User: I have two sequences to work from.
The target, an integron gene cassette protein from Alcanivorax: MDVIAALIELKPNSDNEVHDWKAFIENHKEQALESLRAEGVCVESWFSLALEGKDYLLCYMRADSIKQSQHVMADSSNPVDTRHRQFKENAWVWGGQVKTELLVDLATETDEQKSRR
The starting binder, an 85-residue minibinder: SLKEKLKKALEEAKKNIGNITPEMLQEIRDAVKELFDENDANIELALNVGLFRDSLQELKEKGTVDEKKVERHIEQGEEIIKRLQ

Backbone model:
């Protein structure tokens, strides 16, 4: 099980882009879940936050392999995934990812590792 | 180094922005993917791979590509390289 948190700076005045993206995910939840299954991702959570006058998105992911999940997404020609990449391009400050380090990971054993099927 | 390999591929495409070929986009995508393989926590590298894949597919299917978008993705790739250690 791999765990990652990525903090990405958002472009100024990106509130509508983020709101539309959130609505898109909620309206396409079944397709989003199918994409996560194909990627081997069991948890993907997105947060918005403001820090020192700038807006950010925080992505938290738990996956069988983050490397494999990112390769699957990067190679995906699924129209939903292609559209997701365009949203990220429109809203993210490129080069604005803040590096993070996992220090402690605690999870109960009730989830993904034994019940993936 | 993998950073230098990607840098060279980006520079080649930047110099030839008016004549982007599928081979140039493929070389960039492969180089970014190799760099991502060493930095698998970097979501921006993964997204950069996917964006170049989308442009490569567009060029193959339509015979043209949005040059301003490709140039933007090249600049994004250059910025990511500066932040890697």
């Amino acid at each position: 099980m791999d765990v990652i948190a990525a903090l990405i700076e958002l472009k100024p005045n990106s509130d509508n882009e983020v709101h539309d993206w959130k609505a898109f995910i909620e309206n396409h939840k079944e397709q989003a879940l199918e994409s996560l299954r194909a990627e081997g991702v069991c948890v993907e959570s997105w947060f918005s936050l403001a820090l020192e006058g700038k807006d950010y998105l925080l992505c938290y992911m738990r996956a069988d392999s983050i490397k494999q999940s990112q390769h699957v997404m990067a190679d995906s020609s699924n129209p939903v995934d292609t559209r997701h990449r365009q949203f990220k391009e429109n809203a993210w400050v490129w080069g604005g990812q803040v590096k993070t380090e996992l220090l402690v990971d605690l999870a109960t054993e009730t989830d993904e590792q034994k019940s993936r099927r | 180094s993998l950073k230098e390999k990607l840098k060279k591929a980006l520079e080649e495409a930047k110099k030839n922005i008016g004549n982007i070929t599928p081979e140039m986009l493929q070389e960039i995508r492969d180089a970014v993917k190799e760099l991502f393989d060493e930095n698998d926590a970097n979501i921006e590298l993964a997204l950069n791979v996917g964006l170049f894949r989308d442009s490569l597919q567009e060029l193959k299917e339509k015979g043209t590509v949005d040059e301003k978008k490709v140039e933007r993705h090249i600049e994004q790739g250059e910025e990511i390289i500066k932040r890697l250690q």
Where on the target does the binder sit?

Expert: It sits on a surface built from two target helices (Ile66 to Asp75, and Thr82 to Asn90), strand residues such as Ile4, Ala6 and Ile8, and the loop from Trp92 to Lys99. The binder uses its helices 2, 3 and 4 and the loop between helices 2 and 3. Every structure and every binding effect discussed here is computed; none has been measured. Each step is compared with the running best, the strongest design so far by prediction.

User: Evaluate D37Q+R83Y: better binder, worse binder, or equivalent?

Expert: Asp37, on helix 2, lies against the target's Lys67 and hydrogen-bonds to His71. Arg83, late in helix 4, only grazes Gly95. The prediction is equivalent, so the running best stays the starting design. Gln37 keeps contact with His71 but leaves Lys67, Tyr83 finds no lasting partner, and the binder's His73 loses its packing against Glu89. Perhaps a polar, uncharged side chain is enough beside His71.

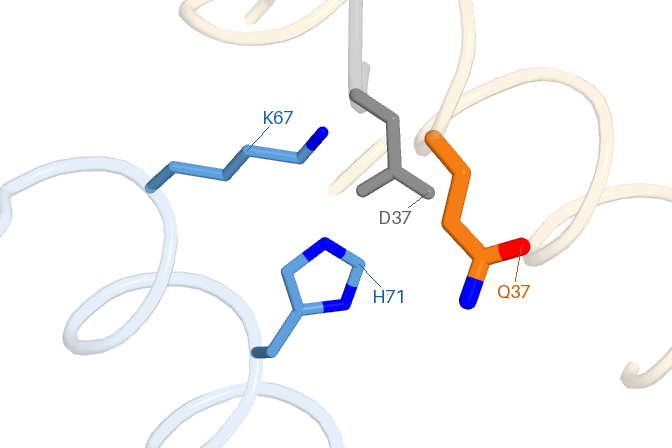
D37Q beside the target's Lys67 and His71, with the old side chain in gray, the new one in orange and the target's residues in blue. Dashes in these pictures mark polar contacts in a single prediction; the description keeps to bonds found in a majority of the models.

User: How does R29Y+E79L change affinity for the target?

Expert: Arg29, on helix 2, forms a salt bridge with the target's Asp75. Glu79, on helix 4, has only a slight contact with Trp94. The pair is predicted to lower affinity, and the running best is unchanged. The model settles on no reliable pose, so new contacts can't be described. Tyr29 has no positive charge to pair with Asp75, which may matter, but the two edits aren't separated.

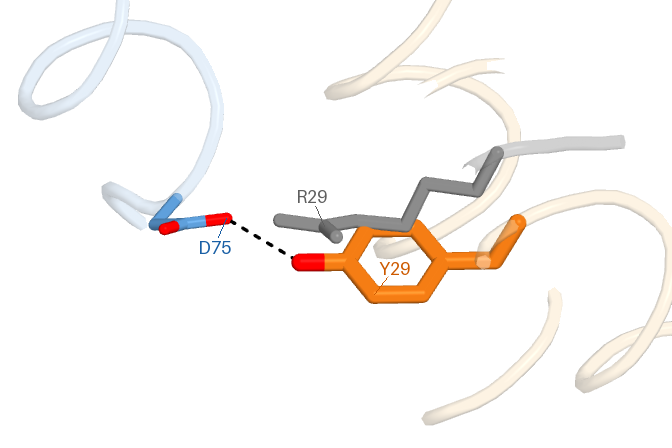
R29Y near the target's Asp75.

User: Does the E44D+Q76R variant lose affinity for the target?

Expert: Glu44, on helix 3, rests against Trp94 and Gly95, and its side chain hydrogen-bonds to the backbone of Gly95. Gln76, on helix 4, lies against Trp94. The prediction is no: affinity is about preserved, and the running best stays. Asp44 keeps the Gly95 hydrogen bond and the Trp94 contact. Arg76 still covers Trp94 but comes near Lys11, a like charge. The main contacts survive, which probably explains the small effect.

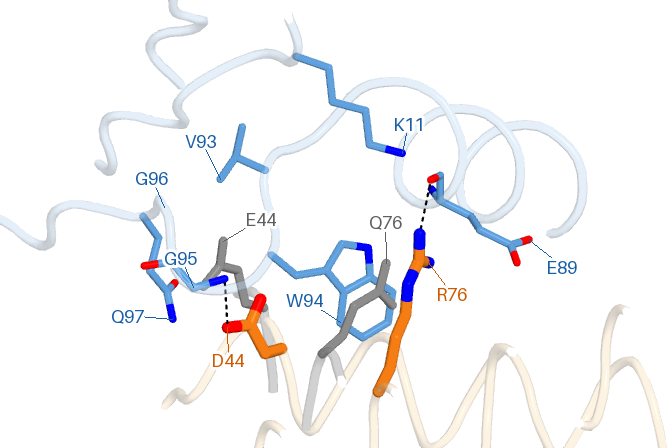
E44D and Q76R, with the target's Lys11, Glu89 and the loop from Val93 to Gln97.

User: What does G50H+R72K do to the strength of the complex?

Expert: Gly50, on helix 3, just meets the target's Ala74 and Arg85. Arg72, on helix 4, forms a salt bridge with Glu89. The edit is predicted to weaken the complex, so the running best stays. There is no trustworthy pose to read. Lys72 keeps the positive charge, while His50 adds bulk where the glycine sits close to the target. Crowding is a plausible cause, though not an isolated one.

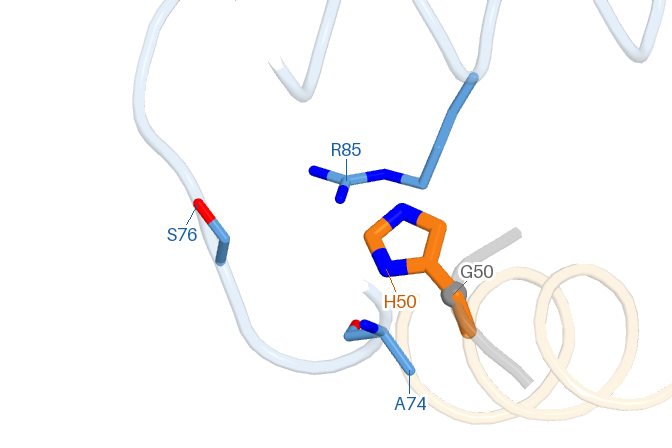
G50H beside the target's Ala74, Ser76 and Arg85.

User: Evaluate E44R+R72I: better binder, worse binder, or equivalent?

Expert: In the running best, Glu44 holds the Gly95 backbone and touches Trp94, and Arg72 pairs with Glu89. The computed verdict is a worse binder, and the running best is kept. Again the pose is too uncertain to give contacts. Arg44 reverses a charge and Ile72 can't form a salt bridge with Glu89; either could contribute.

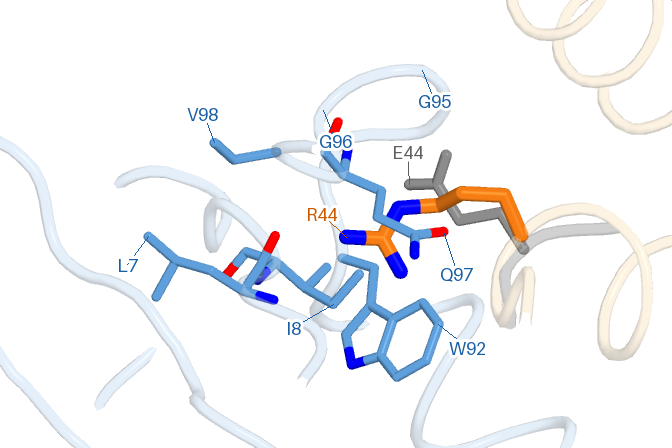
E44R laid onto the earlier design's pose, near the target's Trp92, Gly95, Gly96 and Gln97.

User: How does L51V+Q76R change affinity for the target?

Expert: Leu51, on helix 3, packs between the target's Arg85 and Glu89, and Gln76 covers Trp94. Affinity is predicted to fall, and the running best doesn't change. No dependable pose emerges. Q76R was tolerated alongside E44D, so the smaller Val51, with less surface to bury, is a reasonable suspect, but this pair doesn't prove it.

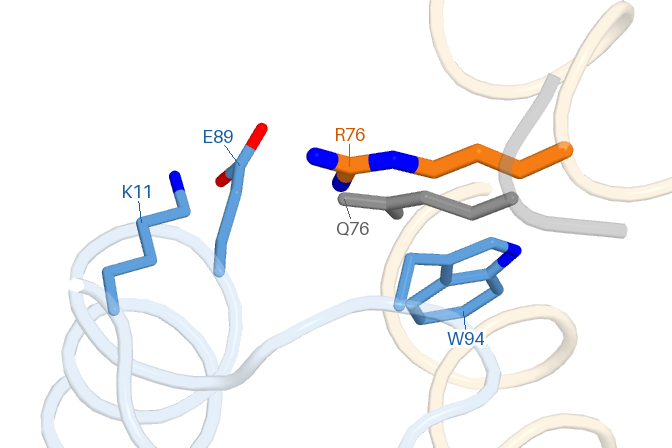
Q76R near the target's Lys11, Glu89 and Trp94.

User: Does the K33R+Q76L variant lose affinity for the target?

Expert: Lys33, on helix 2, rests on the target's His71 and forms a salt bridge with Asp75. Gln76 lies on Trp94. The model expects affinity to hold about level, so the running best stays. Arg33 keeps both contacts and adds a hydrogen bond to His71, while Leu76 still covers Trp94. Position 33 keeps its positive charge, which fits the lack of change.

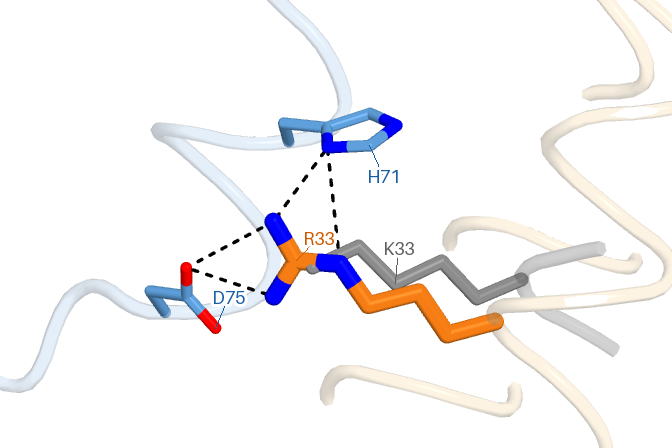
K33R beside the target's His71 and Asp75.

User: What does D37T+L51F do to the strength of the complex?

Expert: Asp37 touches Lys67 and hydrogen-bonds to His71; Leu51 packs against Arg85 and Glu89. Nothing notable is predicted, and the running best remains. Phe51 keeps Leu51's contacts and adds Trp94, another aromatic ring. Thr37 has only faint contact with Lys67 and His71, and the binder's Leu47 loses Arg85. Gains and losses may roughly cancel.

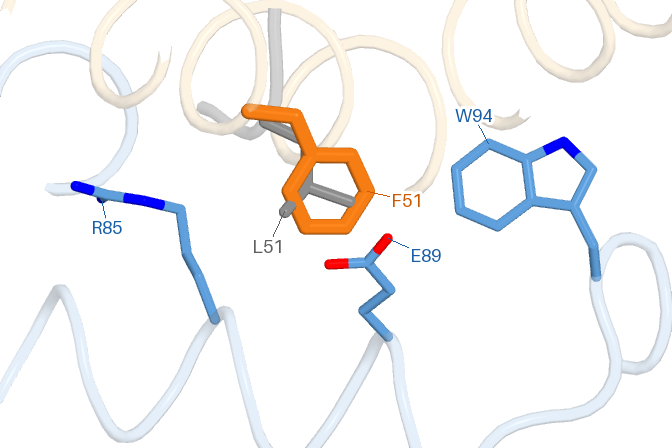
L51F among the target's Arg85, Glu89 and Trp94.

User: Evaluate D37E+L51K: better binder, worse binder, or equivalent?

Expert: The same two residues change, with the same starting contacts: Asp37 at Lys67 and His71, Leu51 at Arg85 and Glu89. This one is predicted to be a worse binder, and the running best holds. The modelled pose is too unsure to interpret. Glu37 keeps its negative charge, whereas Lys51 gives up a greasy side chain and brings a positive charge near Arg85. That may be the trouble, though the edits were made together.

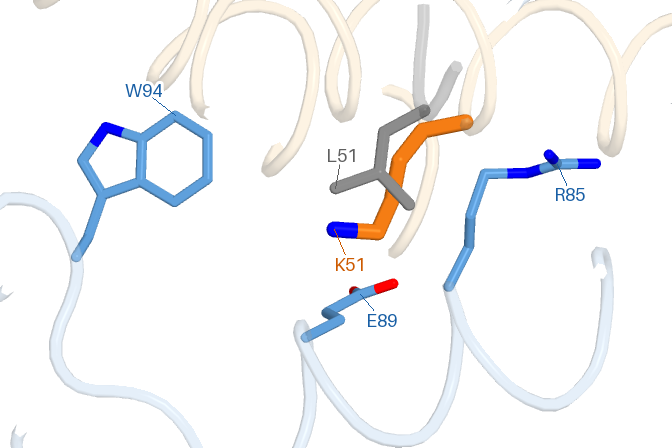
L51K among the target's Arg85, Glu89 and Trp94.

User: How does R29Y+Q76A change affinity for the target?

Expert: Arg29 pairs with the target's Asp75, and Gln76 covers Trp94. The pair is predicted to lower affinity, leaving the running best in place. No clear pose results. Tyr29 can't replace the salt bridge and Ala76 offers little surface to Trp94, so either loss could contribute.

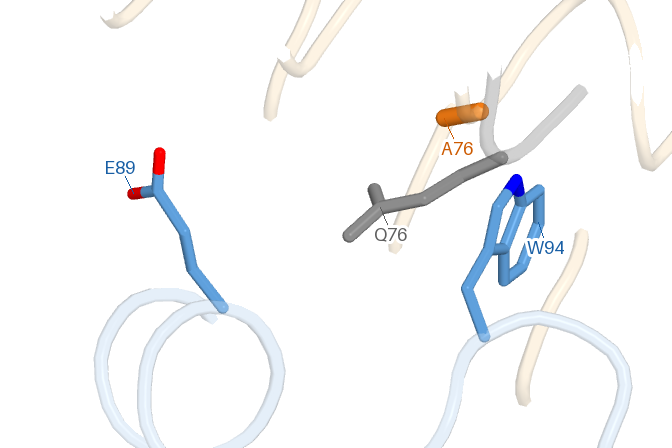
Q76A near the target's Glu89 and Trp94.

User: Does the H73R+E79K variant lose affinity for the target?

Expert: His73, on helix 4, packs against the target's Glu89 and hydrogen-bonds to it. Glu79 makes slight contact with Trp94. The prediction is no, it gains affinity, and this variant becomes the running best. Arg73 keeps the packing and forms a salt bridge with Glu89; Lys79 has no lasting contact. Pairing a full positive charge with Glu89 is the likely benefit, though E79K isn't tested apart.

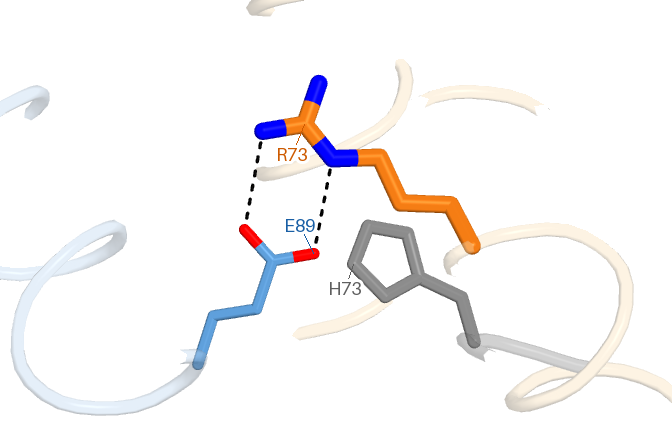
H73R beside the target's Glu89.

User: What does A41V+L47A do to the strength of the complex?

Expert: Ala41, in the loop before helix 3, has no lasting target contact in the running best. Leu47, on helix 3, packs against Arg85, Lys88 and Trp94. The edit is predicted to strengthen the complex by a large margin and is carried forward. Val41 now covers Ile66 and Lys67, while Ala47 keeps only Trp94. Nearby, Asn39's backbone hydrogen-bonds to Lys67 and Asp40 forms a salt bridge with Lys99, though Arg53 lets go of Ser76. Val41's greasy contact with Ile66 probably helps; the share due to Ala47 is unknown.

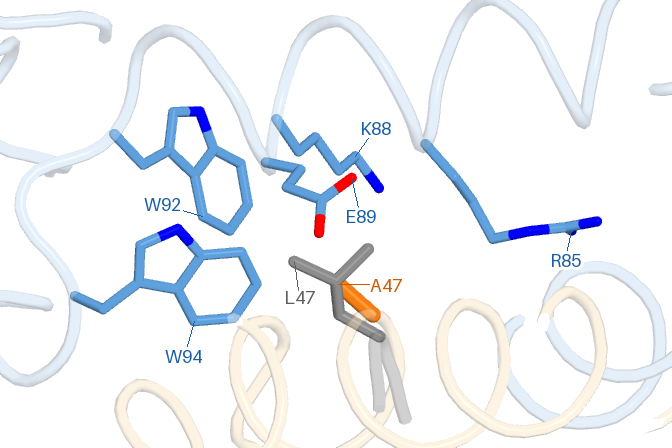
L47A near the target's Arg85, Lys88, Glu89, Trp92 and Trp94.

User: Evaluate V41I+I43M: better binder, worse binder, or equivalent?

Expert: Val41 covers the target's Ile66 and Lys67. Ile43, at the start of helix 3, packs against Ala6, Ile8 and Trp92, and its backbone hydrogen-bonds to Gln97. The two designs are predicted to be equivalent, so the running best stays. Ile41 keeps its contacts and reaches Ile4. Met43 keeps the backbone bond but trades its greasy neighbors for Gln70 and Gln97. One side's gain may offset the other's loss.

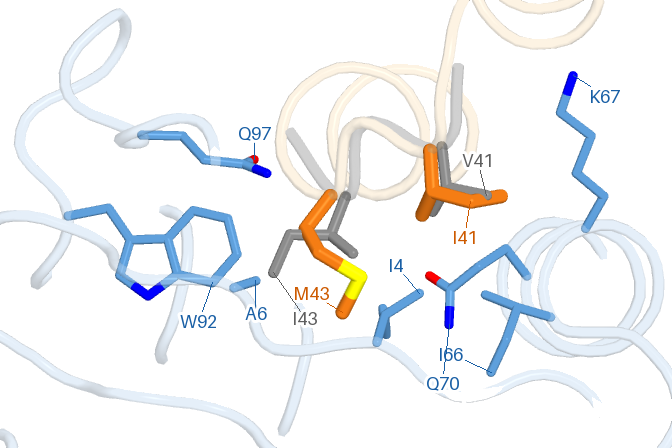
V41I and I43M, with the target's Ile4, Ala6, Ile66, Lys67, Gln70, Trp92 and Gln97.

User: How does I43Y+L51Y change affinity for the target?

Expert: Ile43 fills the patch of Ala6, Ile8 and Trp92, and Leu51 packs against Arg85, Glu89 and Trp94. Affinity is predicted to drop sharply, and the running best is kept. Yet Tyr43 touches more residues, including Ile4, Ile66 and Gln70, though it leaves Ile8. Tyr51 keeps its neighbors and adds hydrogen bonds to the backbones of Arg85 and Glu89. The contacts don't explain this loss.

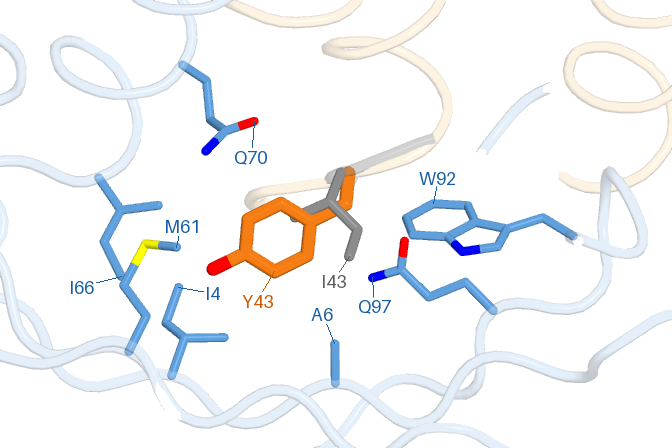
I43Y among the target's Ile4, Ala6, Met61, Ile66, Gln70, Trp92 and Gln97.

User: Does the V41A+E44D variant lose affinity for the target?

Expert: Val41 covers Ile66 and Lys67. Glu44 now does more than in the starting design: it packs against Trp92, Trp94, Gly95 and Gln97, and its side chain hydrogen-bonds to the backbones of Gly95, Gly96 and Gln97. The prediction is yes, by a large margin, so the running best stands. Ala41 loses its packing, Asp44 keeps only Trp94 and the Gly95 backbone through its side chain, and Asp40 loses its salt bridge with Lys99. Both new side chains are smaller and probably reach less of the target.

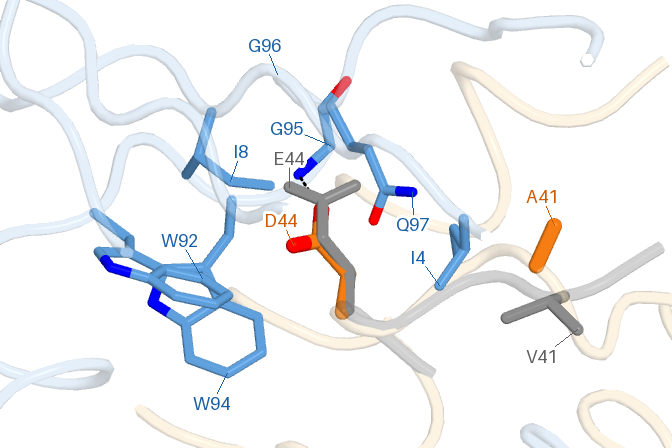
V41A and E44D, with the target's Ile4, Ile8, Trp92, Trp94, Gly95, Gly96 and Gln97.

User: What does L59A+Q76I do to the strength of the complex?

Expert: Leu59, on helix 3, has no lasting target contact. Gln76 lies on Trp94 and its side chain hydrogen-bonds to the backbone of Glu89. The pair is predicted to strengthen the complex, and it becomes the running best. Ile76 gives up the hydrogen bond but still covers Trp94, and Phe36's backbone gains a hydrogen bond to Lys67. A greasy side chain suits Trp94, a likely part of the gain; the contacts say nothing about what Ala59 contributes.

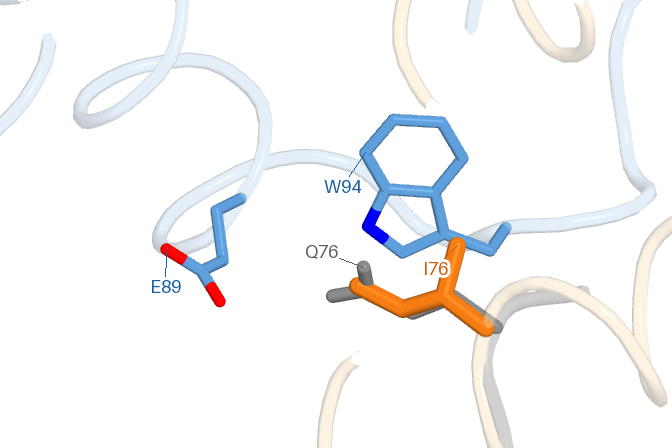
Q76I beside the target's Glu89 and Trp94.

User: Evaluate D40V+E44T: better binder, worse binder, or equivalent?

Expert: Asp40, in the loop before helix 3, forms a salt bridge with the target's Lys99. Glu44 packs against Trp92, Trp94, Gly95 and Gln97 and holds the backbones of Gly95 and Gly96. The model predicts a far worse binder, and the running best stays. It offers no pose worth reading. Both edits remove a negative charge, and Val40 can't pair with Lys99, so lost polar contacts are a likely cause.

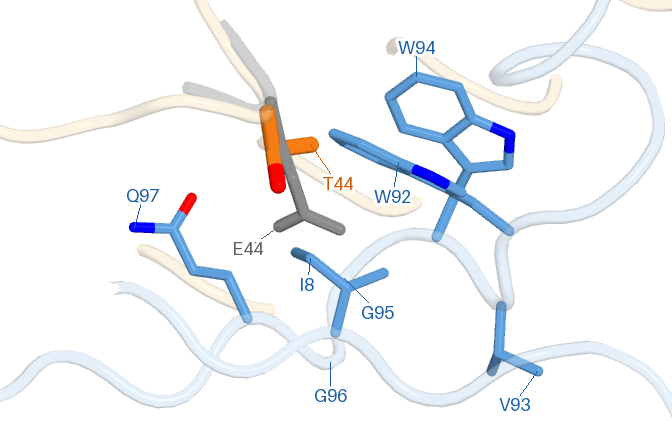
E44T laid onto the earlier design's pose, near the target's Trp92, Trp94, Gly95, Gly96 and Gln97.

User: How does R29Q+E44D change affinity for the target?

Expert: Arg29 pairs with Asp75 and hydrogen-bonds to the backbone of Ala74. Glu44 has the same contacts as in the previous step. Affinity is predicted to fall steeply, and the running best is unchanged. Gln29 finds no lasting partner and Asp44 keeps only Trp94. An uncharged residue at 29 and a shorter one at 44 probably both cost something, in shares that can't be told apart.

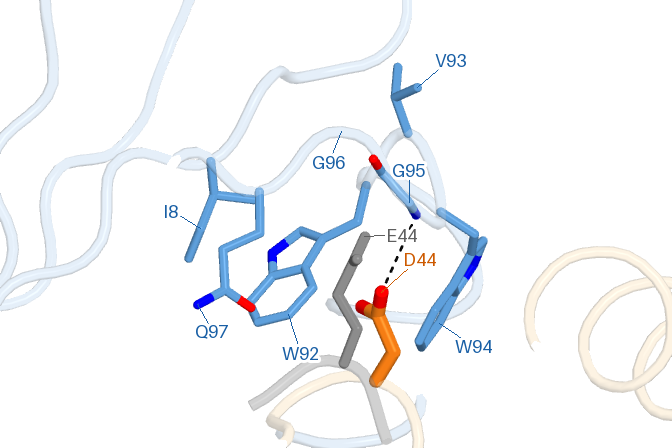
E44D near the target's Trp92, Trp94, Gly95, Gly96 and Gln97.

User: Which design is the best overall?

Expert: It is the one from the L59A+Q76I step, which also carries H73R, E79K, A41V and L47A. It is predicted to bind far more strongly than the starting design.
Final design: SLKEKLKKALEEAKKNIGNITPEMLQEIRDAVKELFDENDVNIELAANVGLFRDSLQEAKEKGTVDEKKVERRIEIGEKIIKRLQ

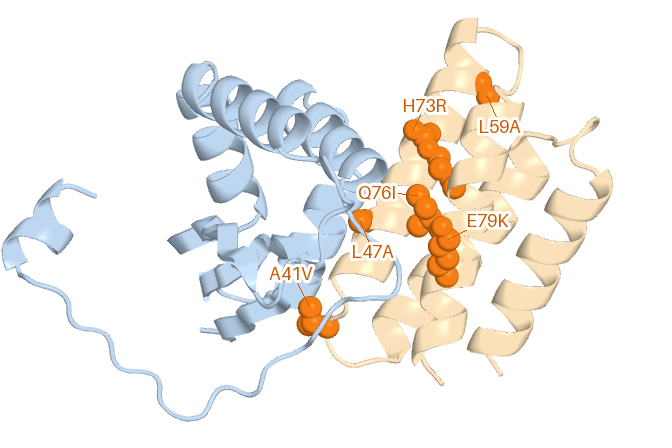
The whole final complex, with the target in pale blue, the binder in pale orange and the side chains that differ from the start as orange spheres.

User: So what does this target want from a binder?

Expert: The predictions favor a greasy center ringed by well-matched charges. Since every step paired two edits, these lessons are leanings.

For the charges, keep Arg29 for Asp75, since Tyr and Gln appear only in losing pairs. Position 33 accepts Lys or Arg beside His71. Arg73 suits Glu89, and Asp40 suits Lys99. Arg72 is best left alone, as both pairs that changed it lost.

Glu44 matters most clearly once the loop before helix 3 has Val41. Asp was tolerated there in the starting design but sits in two steep losses later, and Arg and Thr also appear in losing pairs.

For greasy contacts, position 41 favors Val or Ile against Ile66, and Ile43 suits Ala6, Ile8 and Trp92. Leu51 or Phe51 works against Arg85 and Glu89, while Val, Lys and Tyr there all come with losses. Position 76 should cover Trp94: Ile is in a winning pair, Leu holds level, and Ala is in a losing one. Position 47 can be as small as Ala.

Avoid bulk at Gly50, and don't judge a design by its number of contacts: the double Tyr edit added several and was still predicted to be much weaker. Position 37 is more forgiving, accepting Gln or Thr at little predicted cost.